# Fitting a minibinder to a rubrerythrin domain

The starting design was a 66-residue, three-helix minibinder that laid its second helix against a bacterial rubrerythrin diiron-binding domain-containing protein. All structures and outcomes described here were computed, and none was measured.

Target: MSELNFYTAGSTLDAKSALDVEALETIYRLEMSGEHFYNLLADRVGNEEAADLLRKNAVEERGHARRIARALSIKTGTEWSPTAEQEILLDAPMPDSIDAPLFLAVVKGEIDGDAGYQHWADLETNEDIARLLRLNGREETVHAGRAQQVYEILSR

Starting binder: MTPEDLLDLIRSLPPGNERFIMFFLLMPFLAVFPRAKMSAEDILEFIRKSDEIIEERERKYREANQ

Backbone model:
Amino acid sequence: MSELNFYTAGSTLDAKSALDVEALETIYRLEMSGEHFYNLLADRVGNEEAADLLRKNAVEERGHARRIARALSIKTGTEWSPTAEQEILLDAPMPDSIDAPLFLAVVKGEIDGDAGYQHWADLETNEDIARLLRLNGREETVHAGRAQQVYEILSR
Amino acid sequence: MTPEDLLDLIRSLPPGNERFIMFFLLMPFLAVFPRAKMSAEDILEFIRKSDEIIEERERKYREANQ
Repeated sequence: MSELNFYTAGSTLDAKSALDVEALETIYRLEMSGEHFYNLLADRVGNEEAADLLRKNAVEERGHARRIARALSIKTGTEWSPTAEQEILLDAPMPDSIDAPLFLAVVKGEIDGDAGYQHWADLETNEDIARLLRLNGREETVHAGRAQQVYEILSR
Repeated sequence: MTPEDLLDLIRSLPPGNERFIMFFLLMPFLAVFPRAKMSAEDILEFIRKSDEIIEERERKYREANQ
């Protein structure tokens, strides 16, 4: 596997068991980088109504990262803070413009993200951590809804 | 990278991470496929193929761990 970036970092995660500290730290970086990802999409769609939807998704990704940081604090028994390395955004290369059909892939990705969070929440024995994971998951489906709207707007 | 190269990448990944990996693997799709001018139908067919791969890997994982 080449060097990890926003697109490949999730490949290190194990779905067999509840998320350990290292896995939650990876998810924290992914969620922090998700804001940047959605802002890059917003800059590239060439339609302000669509861009506004994508920017709303972007802002909400910060909330996802905060919930993961809280899950880390619960799991470690102390207030968890990211290292300087964990604050560095994962690289997310993409083309200068984005066309409508690719938002169907974003919709699918967000639905699978919800399913992934619900799966890990089902494995989690700490009810507070499970709740945080489920909240992040349900919001991924909200993001899928906005991505579907973007597809429809760009397809007119 | 082609859509088939991405399907091969999904096939090569360790089992057990497919759904969350799919969430992030679709994003290279955005980096690769706009240049190929894929239609919505092409994207939906790619999604269907990737789901088939993921479902089979999940089935094999469950069978191996029973």

On that second helix, binder Phe20 nestled against target Tyr117 and Trp120, while Leu26, Met27 and Leu30 met target Ala105, Phe37 and Leu102, respectively. The third helix ran alongside, with Ile43, Leu44 and Ile47 covering the target from Pro101 to Lys108. Each trial mutated the best binder so far, called the template.

## Trial 1

Phe23Leu/Phe24Ile/Asp51Val replaced rings lying against target Glu110 and Phe6, and an acid paired with target Lys108. Under these mutations, predicted affinity moved downward. No reliable pose emerged, so the costs of smaller side chains and a missing salt bridge could not be separated.

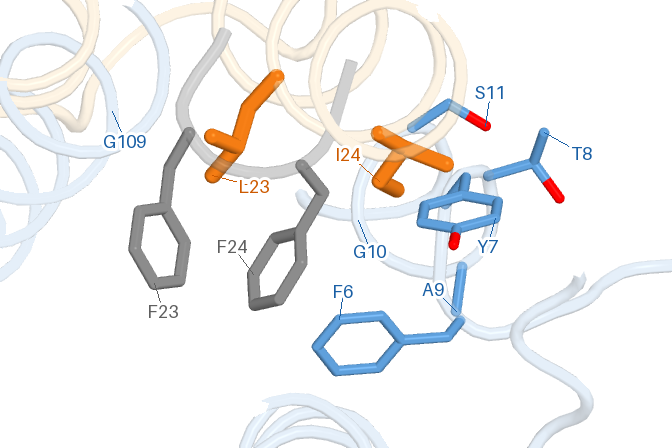
Phe24Ile/Phe23Leu laid onto the earlier pose near target Phe6 and Gly109, with old side chains gray, new ones orange and target residues blue. These views use one predicted model apiece and draw its polar contacts as dashes; some don't hold up in repeat predictions, and the text doesn't count them.

## Trial 2

In Asn17Leu/Phe20Asn/Ser39Phe, Asn17 had hydrogen-bonded to the target's Leu13 backbone, Phe20 had met target Tyr117 and Trp120, and Ser39 had grazed target Pro101. As a result of the changes, computed affinity decreased. Placement became uncertain, plausibly because a small polar amide is a poor substitute for a ring among aromatic neighbors.

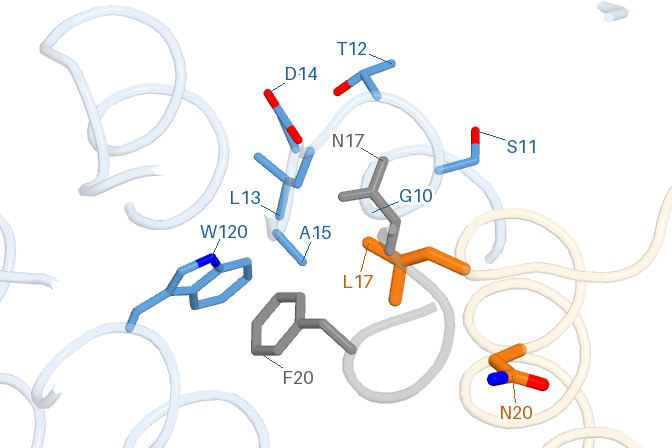
Phe20Asn/Asn17Leu laid onto the earlier pose near target Leu13 and Trp120.

## Trial 3

Phe24Val/Pro34Leu/Arg35Glu altered a ring against target Phe6 and Leu30, a proline against target Pro95, and an arginine without a steady partner. Relative to the template, predicted affinity was roughly maintained, and the template stayed. In a shifted pose, Val24 met target Gly10 and Ser11 and Leu34 reached target Leu102, while Phe20 lost target Tyr117. Gains and losses may have cancelled.

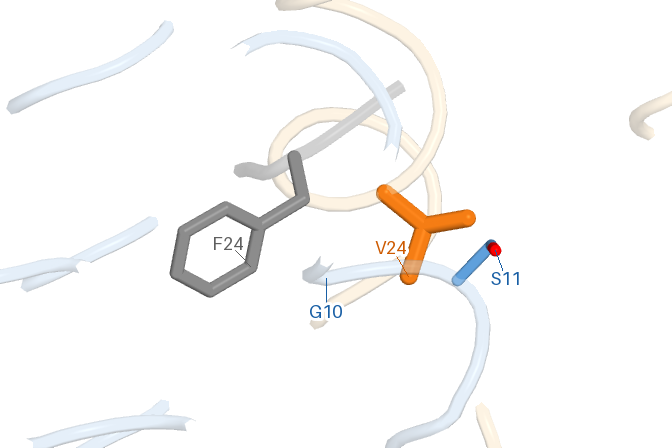
Phe24Val near target Gly10 and Ser11, with the old binder laid onto the new pose.

## Trial 4

Ile21His/Phe29Trp/Ala40Leu changed an isoleucine resting on target Gly10 and Ser11, a ring with no lasting target contact, and an alanine brushing target Leu104. Taken together, the mutations appeared to disfavor predicted binding. The variant could not be placed reliably. Polar histidine may have suited the close approach to glycine poorly, or Leu40 may have lacked room.

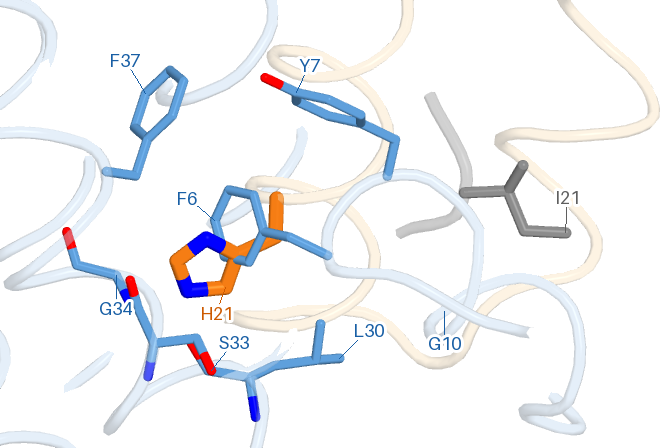
Ile21His laid onto the earlier pose near target Tyr7 and Gly10.

## Trial 5

Asn17Phe/Phe24Leu/Leu44Glu replaced the binder's partners for the target's Leu13 backbone, Phe6 and Leu104, respectively. The prediction amounted to a setback. No dependable arrangement was found, though Phe17 could not supply a side-chain hydrogen bond, and Glu44 would probably have brought charge onto a nonpolar patch.

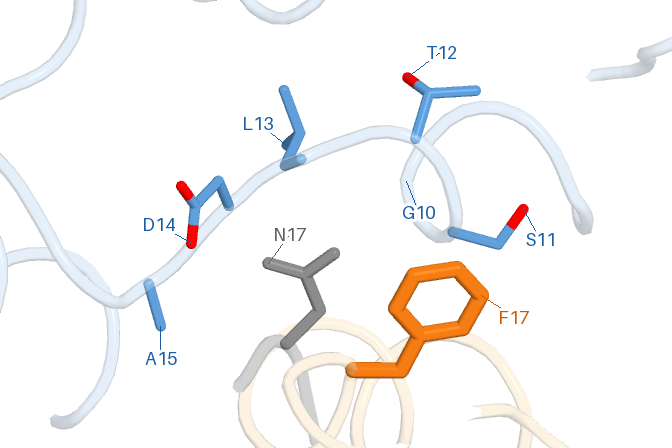
Asn17Phe laid onto the earlier pose near target Leu13 and Asp14.

## Trial 6

In Ile21Ala/Leu30Lys/Arg35Lys, binder Ile21 had covered target Gly10 and Ser11, binder Leu30 had touched target Leu102, and Arg35 had lacked a steady partner. Swapped into the template, the changes impaired modelled binding. The pose was unresolved, but burying lysine beside leucine, with no countercharge, was a plausible penalty.

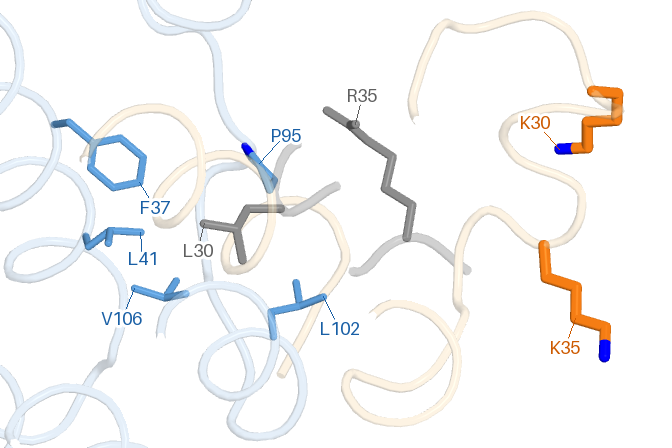
Leu30Lys/Arg35Lys laid onto the earlier pose near target Pro95 and Leu102.

## Trial 7

Phe23Lys/Pro28Leu/Ser50Ala changed a ring against target Gly109, Glu110 and Gly113, a proline against target Tyr7, and a serine without stable target contact. Under these mutations, predicted affinity moved upward, and the variant became the template.

Lys23 formed salt bridges with target Glu31, Glu61, Glu110 and Glu140. Its long, positively charged side chain probably suited this acidic cluster better than a neutral ring had. Leu28 and Ala50 only brushed the target, although removing proline may have steadied the helix, so the credit could be shared.

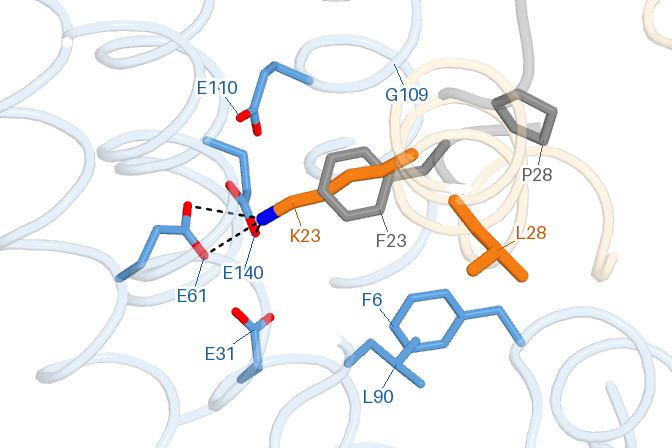
Phe23Lys/Pro28Leu with target Glu31, Glu61, Leu90, Glu110 and Glu140.

## Trial 8

Leu26Glu/Leu28Ile/Ile43Leu replaced residues lying against target Lys108, lightly against Tyr7, and against Pro101. As a result, computed affinity decreased sharply. No trustworthy pose remained. Despite the nearby lysine, Glu26 may have been too enclosed to keep its charge hydrated, though the other mutations could have contributed.

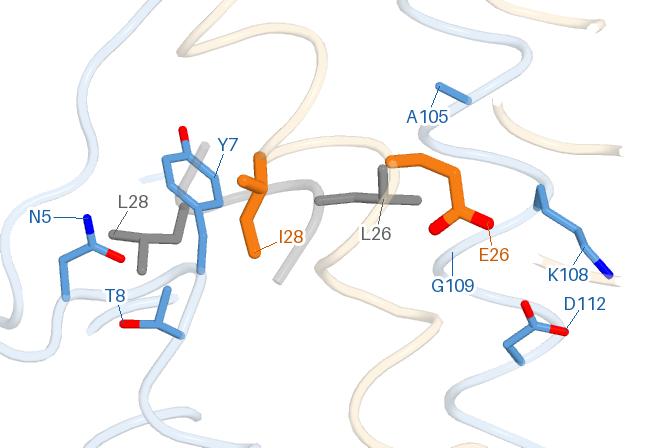
Leu26Glu/Leu28Ile near target Tyr7, Ala105 and Lys108.

## Trial 9

In Leu9Pro/Phe24Val/Met27Ile, the original side chains had touched target Tyr7, Phe6 and Phe37, respectively. With the template as reference, predicted affinity fell steeply. The binder had no clear placement. Since Val24 had been tolerated in trial 3, suspicion fell more on proline disrupting the first helix, or on branched isoleucine replacing flexible methionine.

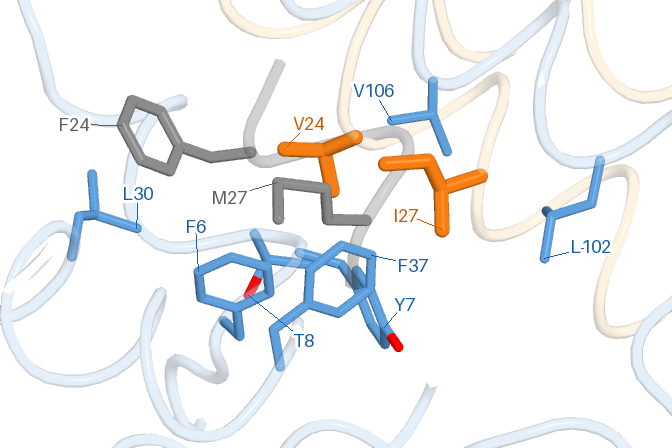
Phe24Val/Met27Ile near target Phe6 and Phe37.

## Trial 10

Asn17Leu/Phe24Val/Leu28Tyr altered the amide bonded to the target's Leu13 backbone, the ring on target Phe6, and a leucine skimming target Tyr7 and Leu90. As a set, these appeared to disfavor computed binding. With the pose uncertain, both the lost polar group and the bulk of Tyr28 remained possible causes.

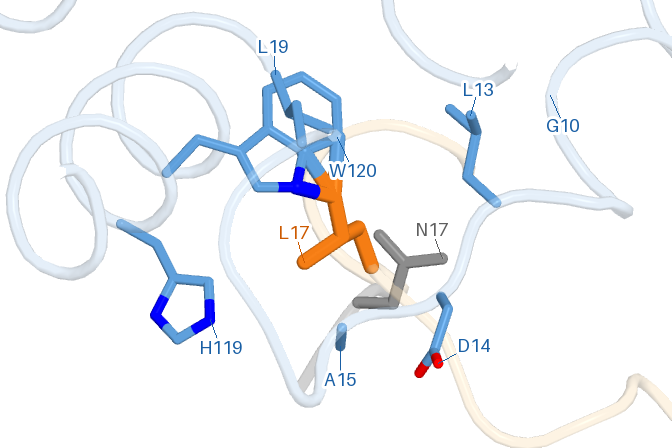
Asn17Leu near target Leu13 and Trp120.

## Trial 11

Asn17Gln/Met27Ser/Leu28Phe lengthened the amide beside target Leu13 and Trp120, shortened the side chain on target Phe37, and enlarged the one near target Tyr7. The predicted result was a setback. No convincing pose was obtained, but serine was probably too short and polar to cover Phe37 as methionine had.

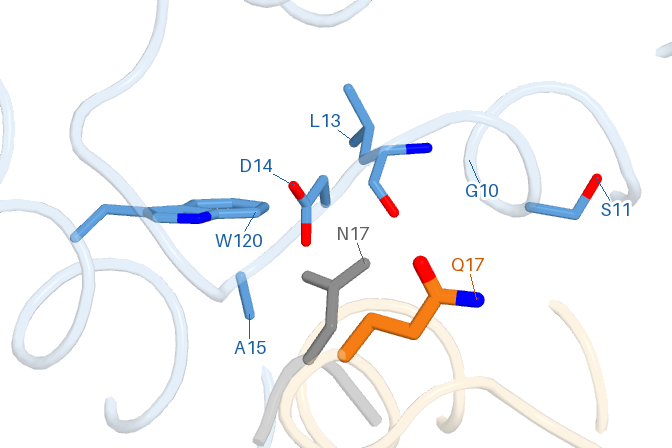
Asn17Gln near target Leu13, Ala15 and Trp120.

## Trial 12

In Arg19Glu/Phe20Glu/Met22Leu, Arg19 had formed a salt bridge with target Asp112, Phe20 had met target Tyr117 and Trp120, and Met22 had lain across target Lys108 and Asp112. Placed in the template, the changes severely impaired predicted binding. The geometry was undetermined. Glu19 would likely have repelled Asp112, and Glu20 would have carried charge into a hydrophobic site.

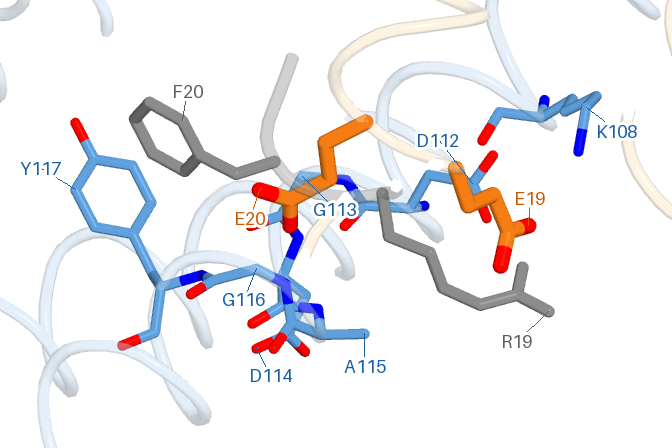
Phe20Glu/Arg19Glu laid onto the earlier pose near target Asp112 and Tyr117.

## Trial 13

Arg19Met/Ala31Gln/Ile43Val changed the arginine paired with target Asp112, an alanine grazing target Pro93, and an isoleucine on target Pro101. Under these mutations, predicted affinity hardly moved, and the template was retained. The binder shifted, with Met19 meeting target Gly116 and Val43 keeping Pro101. Arg19's salt bridge thus seemed dispensable, perhaps because repulsion from target Lys108 had offset it.

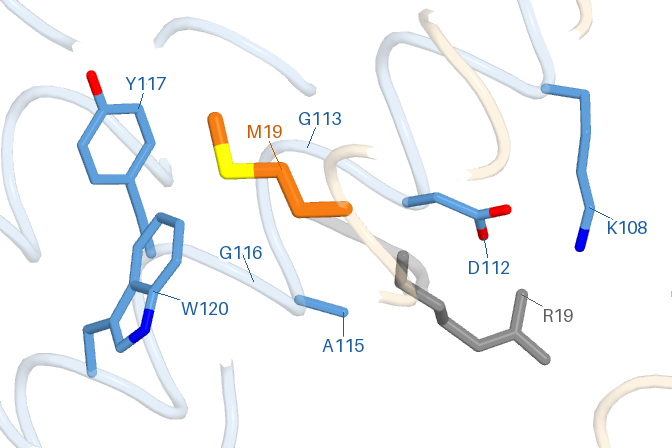
Arg19Met near target Lys108, Asp112 and Gly116.

## Trial 14

Leu9Pro/Arg19Asn/Leu30Phe replaced binder residues touching target Tyr7, Asp112 and Leu102, respectively. As a result, modelled affinity decreased. Phe30 spread across target Phe37, Ile98, Leu102 and Val106, but the pose moved, Pro9 left Tyr7, and binder Asn17 traded the target's Leu13 backbone for that of Gly116. Broader local packing may not have repaid a disturbed first helix, or the larger ring may itself have displaced the binder.

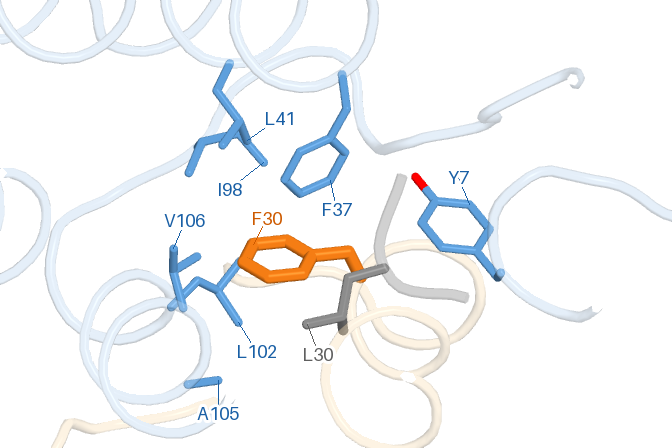
Leu30Phe among target Phe37, Ile98, Leu102 and Val106.

## Trial 15

In Met22Phe/Phe24Val/Pro34Ser, Met22 had touched target Lys108 and Asp112, Phe24 had met target Phe6, Leu30 and Glu31, and Pro34 had rested on target Pro93 and Pro95. Compared with the template, predicted affinity increased greatly, and this variant became the new template.

Phe22 kept methionine's partners, Val24 settled on target Gly10, and Ser34 retained Pro95. Binder Phe20 and Lys23 gained target Gly113 and Met27 gained target Ala92, although Asn17 lost its backbone partner. A smaller residue at 24 and the removal of a proline may have let the helix seat better, with Phe22 offering a broad packing face. No mutation was isolated, and Val24 had previously accompanied neutral and poorer predictions.

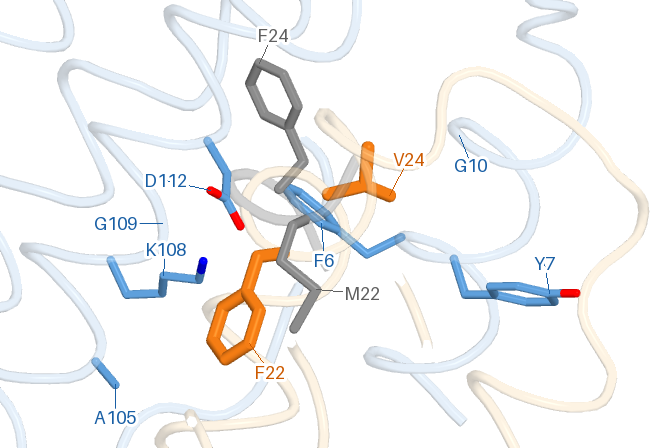
Phe24Val/Met22Phe near target Gly10, Lys108 and Asp112.

## Trial 16

Leu13Met/Phe22Leu/Leu26Phe changed a binder leucine on target Tyr7, the ring across target Lys108 and Asp112, and a leucine among target Phe37, Ala105 and Val106. Together, they appeared to disfavor predicted binding strongly. Met13 and Leu22 made only glancing contacts, while Phe26 met Ala105 and Lys108 but left Phe37 and Val106. Leucine may have been too short at 22, and phenylalanine too bulky at 26.

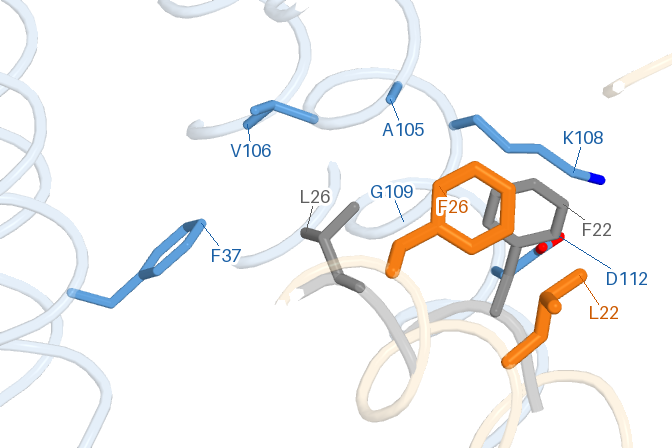
Leu26Phe/Phe22Leu near target Phe37, Ala105, Lys108 and Asp112.

## The final design and what the target wants

The best design came from trial 15 and was predicted to bind far better than the start. It carried Met22Phe/Phe23Lys/Phe24Val/Pro28Leu/Pro34Ser/Ser50Ala.

Final binder: MTPEDLLDLIRSLPPGNERFIFKVLLMLFLAVFSRAKMSAEDILEFIRKADEIIEERERKYREANQ

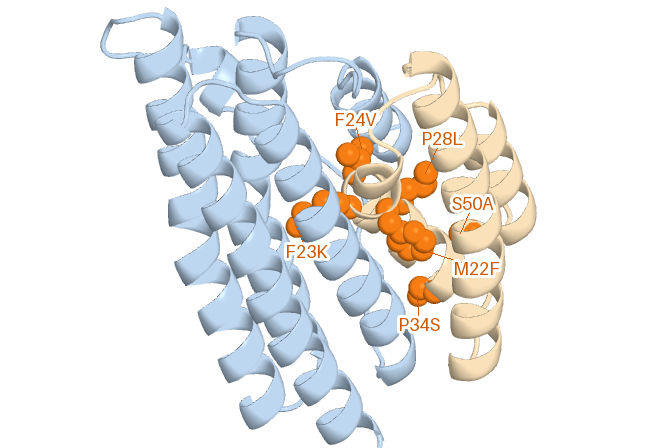
The whole final complex, with the target pale blue, the binder pale orange, and side chains differing from the start as orange spheres.

The predictions favored a largely hydrophobic second helix with lysine at binder position 23 reaching target Glu110 and Glu140. Around it, they favored an aromatic ring at 20 for target Tyr117 and Trp120, and another at 22 across target Lys108 and Asp112. Leucines at 26 and 30 and flexible methionine at 27 suited the nonpolar surface around target Phe37. Valine at 24 fitted against target Gly10, though its value seemed to depend on the accompanying changes. Aliphatic side chains at binder positions 9, 13, 43, 44 and 47 supported the edges, while position 19 could do without its charge.

The predictions argued against acids at binder positions 19, 20, 26 and 44, lysine at 30, proline at 9, leucine at 22, and replacing Asn17, Ile21 or Met27. Because every mutation was tested alongside others, each of these preferences remained an inference.